Biochemist: The target is a HicA family toxin from a type II toxin-antitoxin system of Methanococcus maripaludis.

Its sequence: MGNSYKIRKVKSSMKKKGFEEENGGNHLKYYFQDENGNRTSVFTVMSHSWLELKDPYISKISKELNFDDKNQFEKYIECTFSKIDYINVLKKKGILTKE

The starting binder, an antibody Fv: VH: EVQLVESGGGLVQPGGSLRLSCAASGYTFILDFIHWVRQAPGKGLEWIGGIDPLDGRTIFSPKFKGRFTISADTSKNTAYLQMNSLRAEDTAVYYCARYRRGRGFNYWGQGTLVTVSS VL: DIQMTQSPSSLSASVGDRVTITCRASSSVRSIFVHWYQQKPGKAPKLLIYSNNRLQSGVPSRFSGSRSGTDFTLTISSLQPEDFATYYCQQDNLSTDTITFGQGTKVEIK

With each chain numbered sequentially, where is the site?

Structural biologist: It spans a helical stretch of the target from P56 to E64, strands carrying E20, K29, Y31 and F43, and loops including R39 to S41. Every structure and outcome we discuss is predicted, and none is measured.

Biochemist: Categorise the first round, heavy-chain L54I: affinity-enhancing, affinity-reducing or affinity-neutral.

Structural biologist: Predicted affinity-enhancing, so it becomes the current lead. Both side chains rest against target P56, Y57 and K60 from CDR-H2. Isoleucine's earlier branch may fit that surface better, and heavy-chain R100 now also lies against target K63.

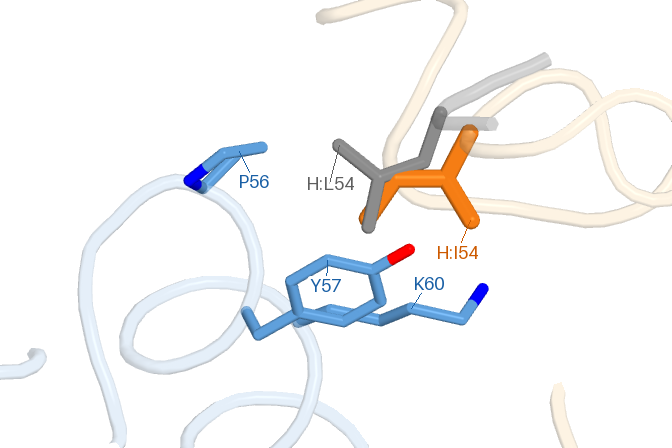
Heavy-chain L54I, with the old side chain gray, the new one orange and target P56, Y57 and K60 blue. In every panel, a dashed line is a polar contact in that particular model; the discussion ignores those that don't recur across predictions.

Biochemist: Up, down or flat: how do heavy-chain I30V and L31F together affect binding?

Structural biologist: Far down in the prediction. In CDR-H1, I30 touches target P56, while L31 lies along target S59, K60 and K63. The variant has no reliable placement, and neither edit can be blamed alone.

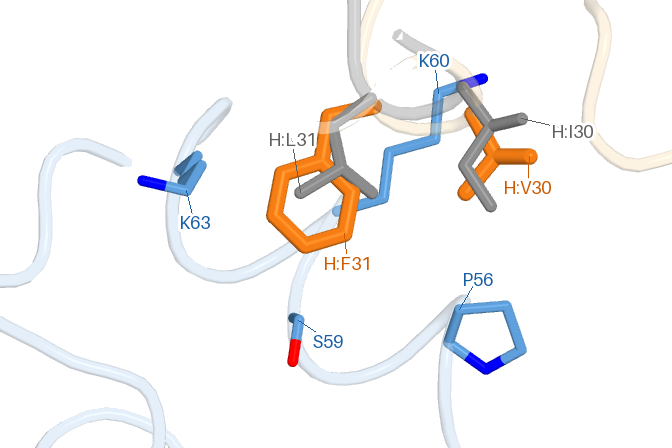
Heavy-chain I30V and L31F with target P56, S59, K60 and K63.

Biochemist: Which direction does binding move with light-chain S31E plus S51M?

Structural biologist: Sharply downward, as modelled. The serines hydrogen-bond to target R39 and S41 respectively. Glutamate might seem a natural partner for arginine, but no convincing complex emerges. Perhaps one or both longer side chains lack room.

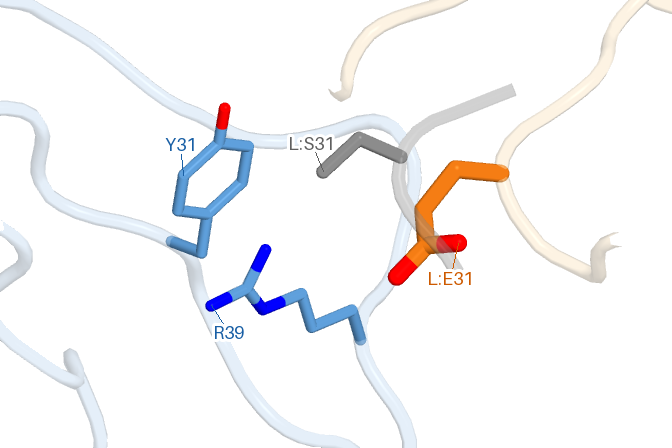
Light-chain S31E with target Y31 and R39.

Biochemist: Is heavy-chain L31Y with light-chain R54I an upgrade?

Structural biologist: Yes, a predicted upgrade, and both edits carry forward. Tyrosine keeps leucine's contacts with target S59, K60 and K63, including the backbone hydrogen bond to K60. In CDR-L2, arginine only grazes target G94 and I95, whereas isoleucine settles against I95. That hydrophobic pairing may help, as may shedding a positive charge near a lysine-rich site, but the two edits' effects cannot be separated.

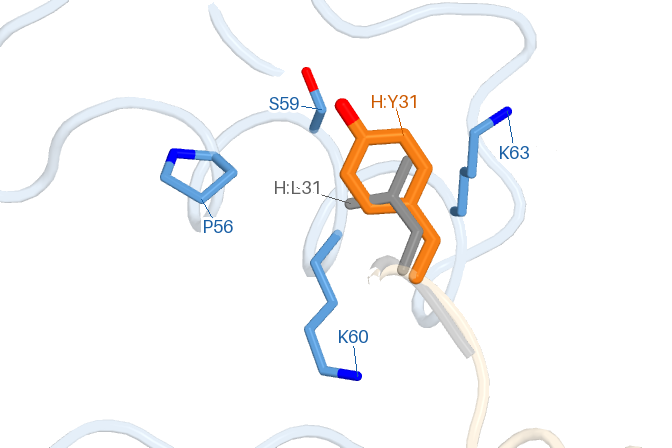
Heavy-chain L31Y with target P56, S59, K60 and K63.

Biochemist: What's the verdict on light-chain D92G?

Structural biologist: Unfavourable, with much weaker predicted binding. This CDR-L3 aspartate has no lasting contact with the target, so contacts don't explain why the variant fails to dock convincingly. Glycine may loosen the loop.

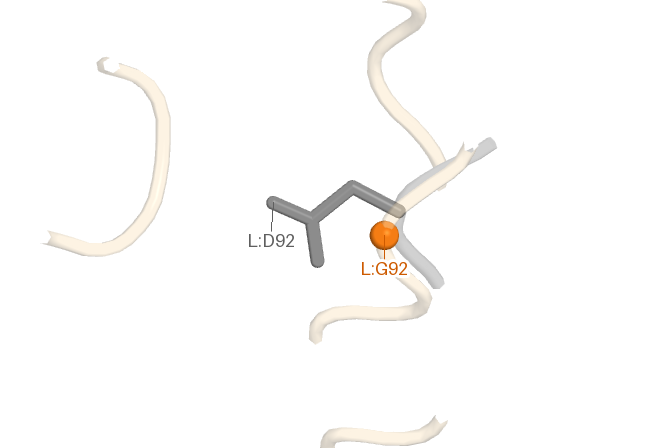
Light-chain D92G laid onto the earlier design's pose, with no target residue near enough to draw.

Biochemist: Does the heavy-chain G102K variant bind more tightly than the current lead?

Structural biologist: No; computed binding is far weaker. The CDR-H3 glycine just brushes target S41, and with lysine the binder's position becomes uncertain. A long side chain may crowd the target, or the loop may need glycine's backbone freedom.

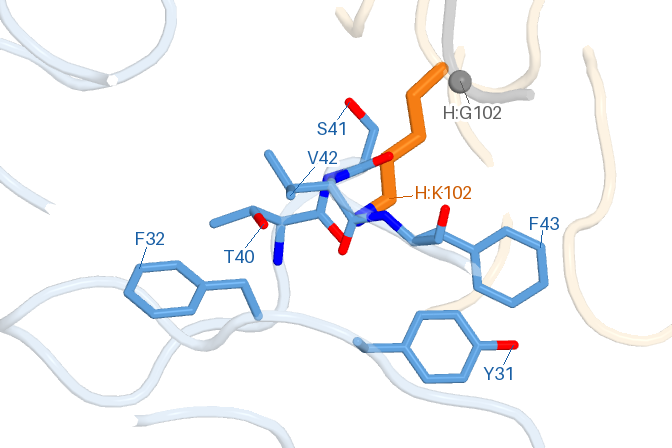
Heavy-chain G102K laid onto the earlier design's pose, with target Y31, T40, S41 and F43.

Biochemist: How would you categorise heavy-chain R100N?

Structural biologist: Affinity-neutral by prediction, so arginine stays. It lies against target K63 and E64 from CDR-H3, while asparagine scarcely reaches K63. A new salt bridge from heavy-chain D32 to target K63 may offset the lost packing.

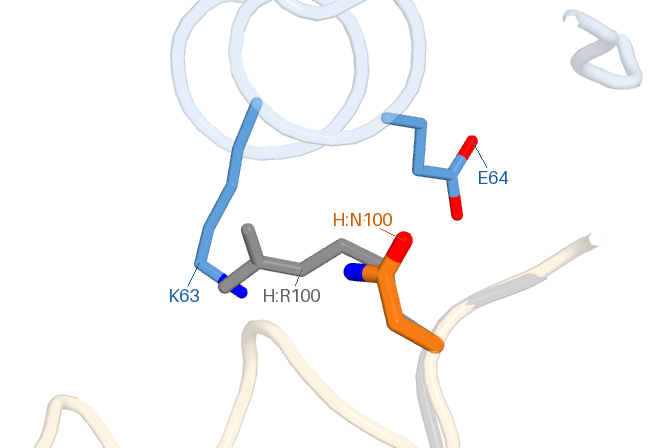
Heavy-chain R100N with target K63 and E64.

Biochemist: Up, down or flat for light-chain L94I with I99L?

Structural biologist: Up, as predicted, and both CDR-L3 edits join the current lead. I94 keeps leucine's packing against target Y31, S41 and F43 and adds backbone hydrogen bonds to target K29 and Y31. Light-chain D97 also gains a salt bridge to that lysine. Neither residue at light-chain 99 steadily touches the target, though either edit could be helping to seat the loop.

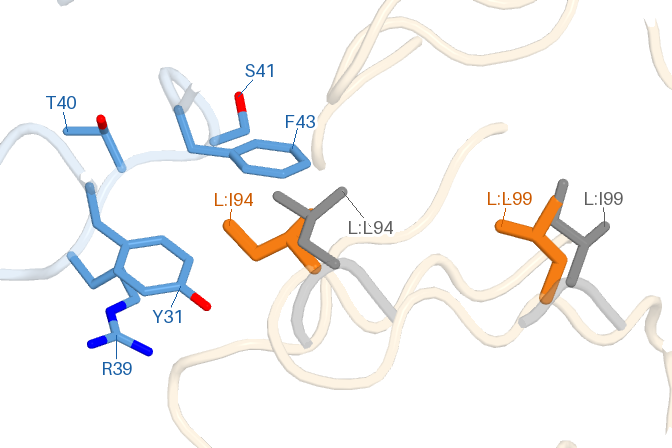
Light-chain L94I and I99L with target Y31, S41 and F43.

Biochemist: Which way does binding move with light-chain D92G on this new lead?

Structural biologist: Steeply downward in the model. Again the aspartate makes no stable target contact, and again the variant cannot be placed reliably. The repeat suggests a structural role within the antibody.

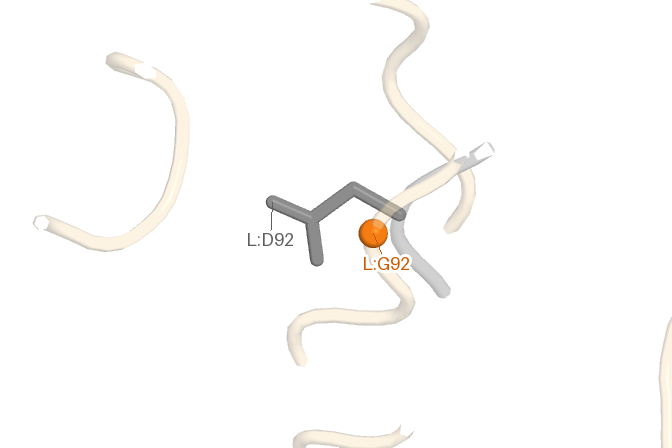
Light-chain D92G overlaid on the earlier design's pose, with no target residue within drawing range.

Biochemist: Is heavy-chain G102H an upgrade?

Structural biologist: No, a large predicted downgrade. Glycine sits at the very edge of target S41 and F43, and histidine leaves no dependable complex. Since a ring fares like flexible lysine, the likely problem is having a sizeable side chain at all.

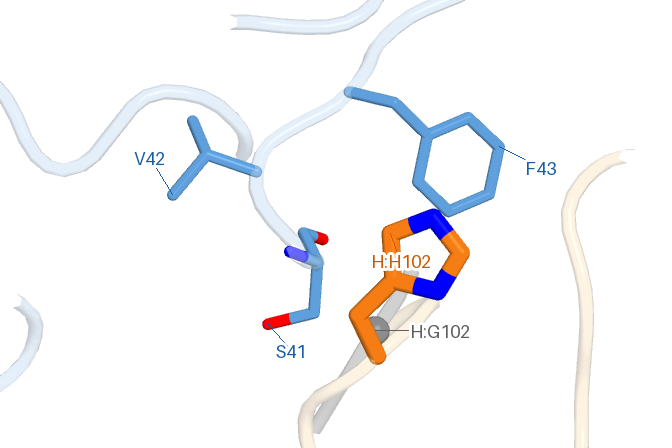
Heavy-chain G102H laid onto the earlier design's pose, with target S41, V42 and F43.

Biochemist: What's the verdict on light-chain R30K?

Structural biologist: Neutral. Expected binding is about the same, and arginine is retained. Either CDR-L1 residue forms a salt bridge with target E20 and leans on target R39 despite their like charge. The positive charge seems to matter more than the group carrying it.

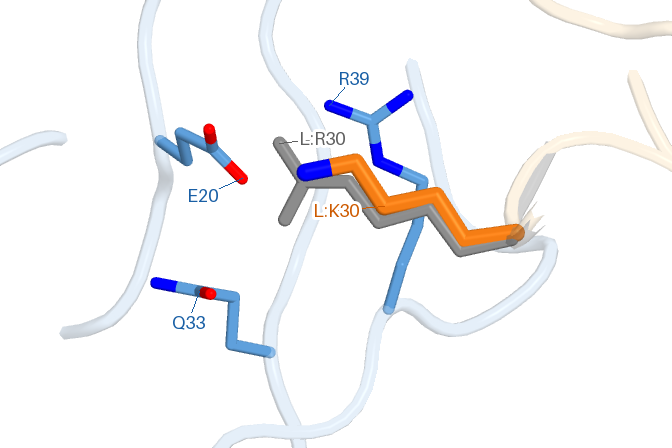
Light-chain R30K with target E20, Q33 and R39.

Biochemist: Does light-chain I94V bind more tightly than the current lead?

Structural biologist: No; modelled binding is weaker. Valine preserves the backbone hydrogen bonds and the packing against target Y31 and F43, but loses target S41. One carbon shorter, it probably fills the space less well. Heavy-chain I30 also loses its backbone hydrogen bond to target K60.

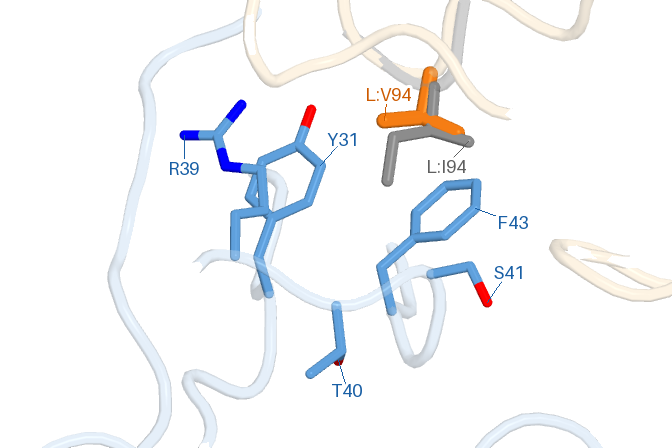
Light-chain I94V with target Y31, S41 and F43.

Biochemist: Categorise light-chain V29S.

Structural biologist: Affinity-enhancing in the prediction, and it carries forward. Neither residue at this CDR-L1 position holds a target contact, so the effect is presumably indirect. Heavy-chain R103 gains a hydrogen bond to the backbone of target K63, but other contacts disappear, including light-chain I94 against target S41. The contacts give no clear explanation.

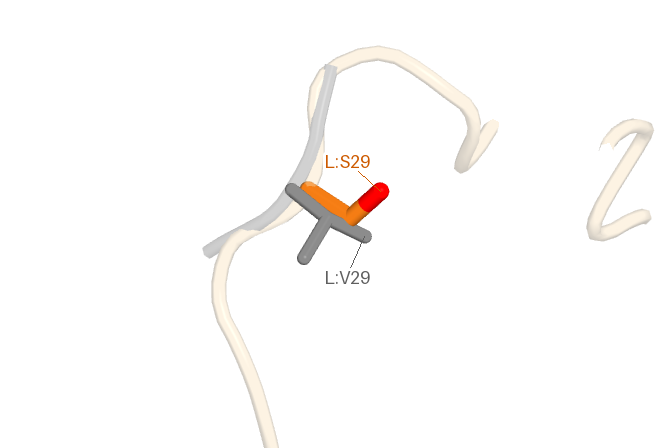
Light-chain V29S, with no target residue close enough to show.

Biochemist: Up, down or flat for heavy-chain Y31W with light-chain F33S?

Structural biologist: Down by a wide margin, as computed. Tryptophan keeps tyrosine's contacts along the target helix, but serine gives up phenylalanine's packing against target T40 and S41. Heavy-chain R103 also loses its bond to target K63. I suspect the missing CDR-L1 ring, although this round doesn't isolate it.

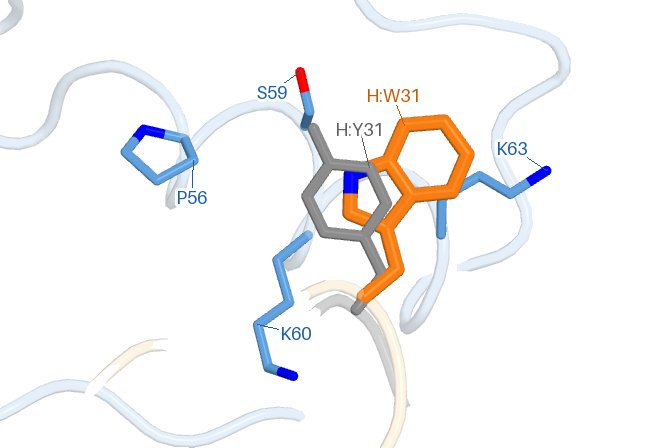
Heavy-chain Y31W with target P56, S59, K60 and K63.

Biochemist: Which direction does binding take with heavy-chain G102R plus light-chain S95Y?

Structural biologist: Strongly downward in the prediction, and the binder sits differently. Where glycine skims target S41 and F43, arginine meets target G94 and T97, hydrogen-bonding to the G94 backbone. Light-chain S95 has a backbone hydrogen bond to target K29, while tyrosine finds no steady partner. New contacts in a shifted complex need not mean progress.

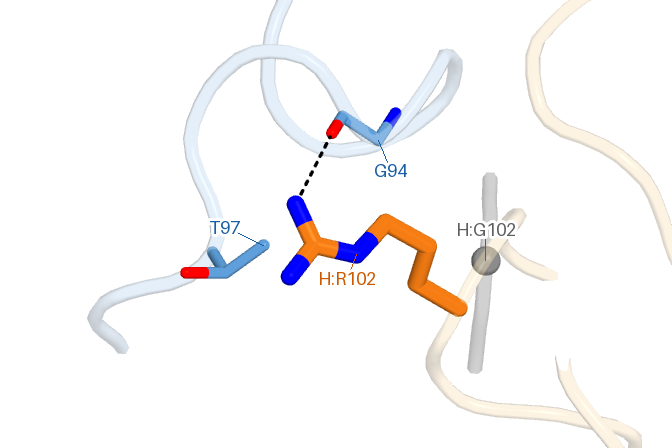
Heavy-chain G102R with target G94 and T97, the old binder laid onto the new pose.

Biochemist: Is light-chain R30Y with S51T an upgrade?

Structural biologist: No, a predicted downgrade. Tyrosine forfeits arginine's salt bridges to target E20 and E22 and hardly reaches target R39. Threonine keeps serine's hydrogen bond to target S41 and adds packing there. Lost charge pairing is the likelier cause, though the edits come together.

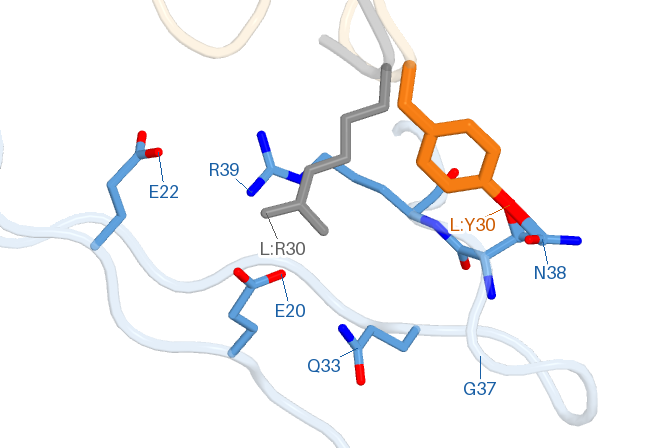
Light-chain R30Y with target E20, E22 and R39.

Biochemist: And the verdict on light-chain F33Q?

Structural biologist: Unfavourable, with far weaker computed binding. Phenylalanine covers target T40 and S41, whereas glutamine yields no trustworthy placement. This single edit supports the idea that the target loop needs a broad, nonpolar face against it.

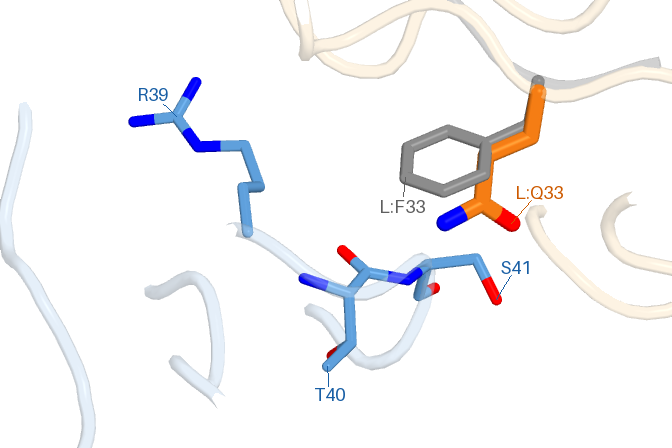
Light-chain F33Q laid onto the earlier design's pose, with target R39, T40 and S41.

Biochemist: Which design comes out best overall?

Structural biologist: The lead from the light-chain V29S round, predicted to be far better than the start. It carries heavy-chain L31Y and L54I, and light-chain V29S, R54I, L94I and I99L.

Its sequence: VH: EVQLVESGGGLVQPGGSLRLSCAASGYTFIYDFIHWVRQAPGKGLEWIGGIDPIDGRTIFSPKFKGRFTISADTSKNTAYLQMNSLRAEDTAVYYCARYRRGRGFNYWGQGTLVTVSS VL: DIQMTQSPSSLSASVGDRVTITCRASSSSRSIFVHWYQQKPGKAPKLLIYSNNILQSGVPSRFSGSRSGTDFTLTISSLQPEDFATYYCQQDNISTDTLTFGQGTKVEIK

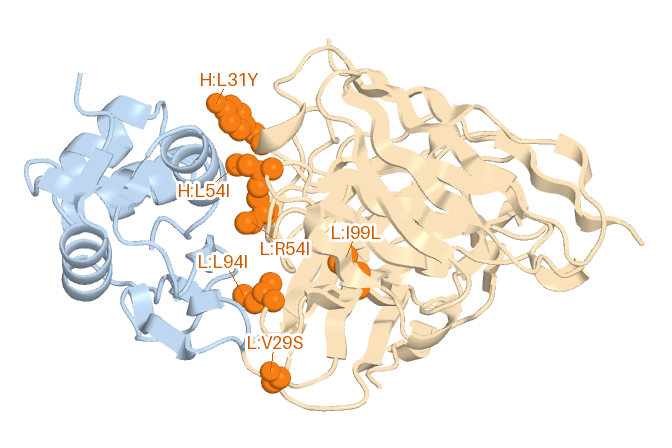
The whole final complex, with the target pale blue, the binder pale orange and side chains that differ from the start as orange spheres.

Biochemist: So what does this target want from a binder?

Structural biologist: Along the target helix, the predictions favour packing from heavy-chain I30, Y31 and I54, with complementary charges: heavy-chain D52 for target K60, and heavy-chain R101 for target E64. Across the strands and loops, they favour hydrophobic side chains: light-chain F33 over target T40 and S41, light-chain I94 against target Y31 and F43, and light-chain I54 beside target I95. Around these, they favour a positive residue at light-chain 30 for target E20, the light-chain S51 hydroxyl for target S41, and light-chain D97 for target K29.

They argue against large side chains at heavy-chain G102, polar replacements for light-chain F33, and shortening light-chain I94. Positions with no steady contact count too: the predictions prefer serine to valine at light-chain 29, and strongly prefer aspartate to glycine at light-chain 92.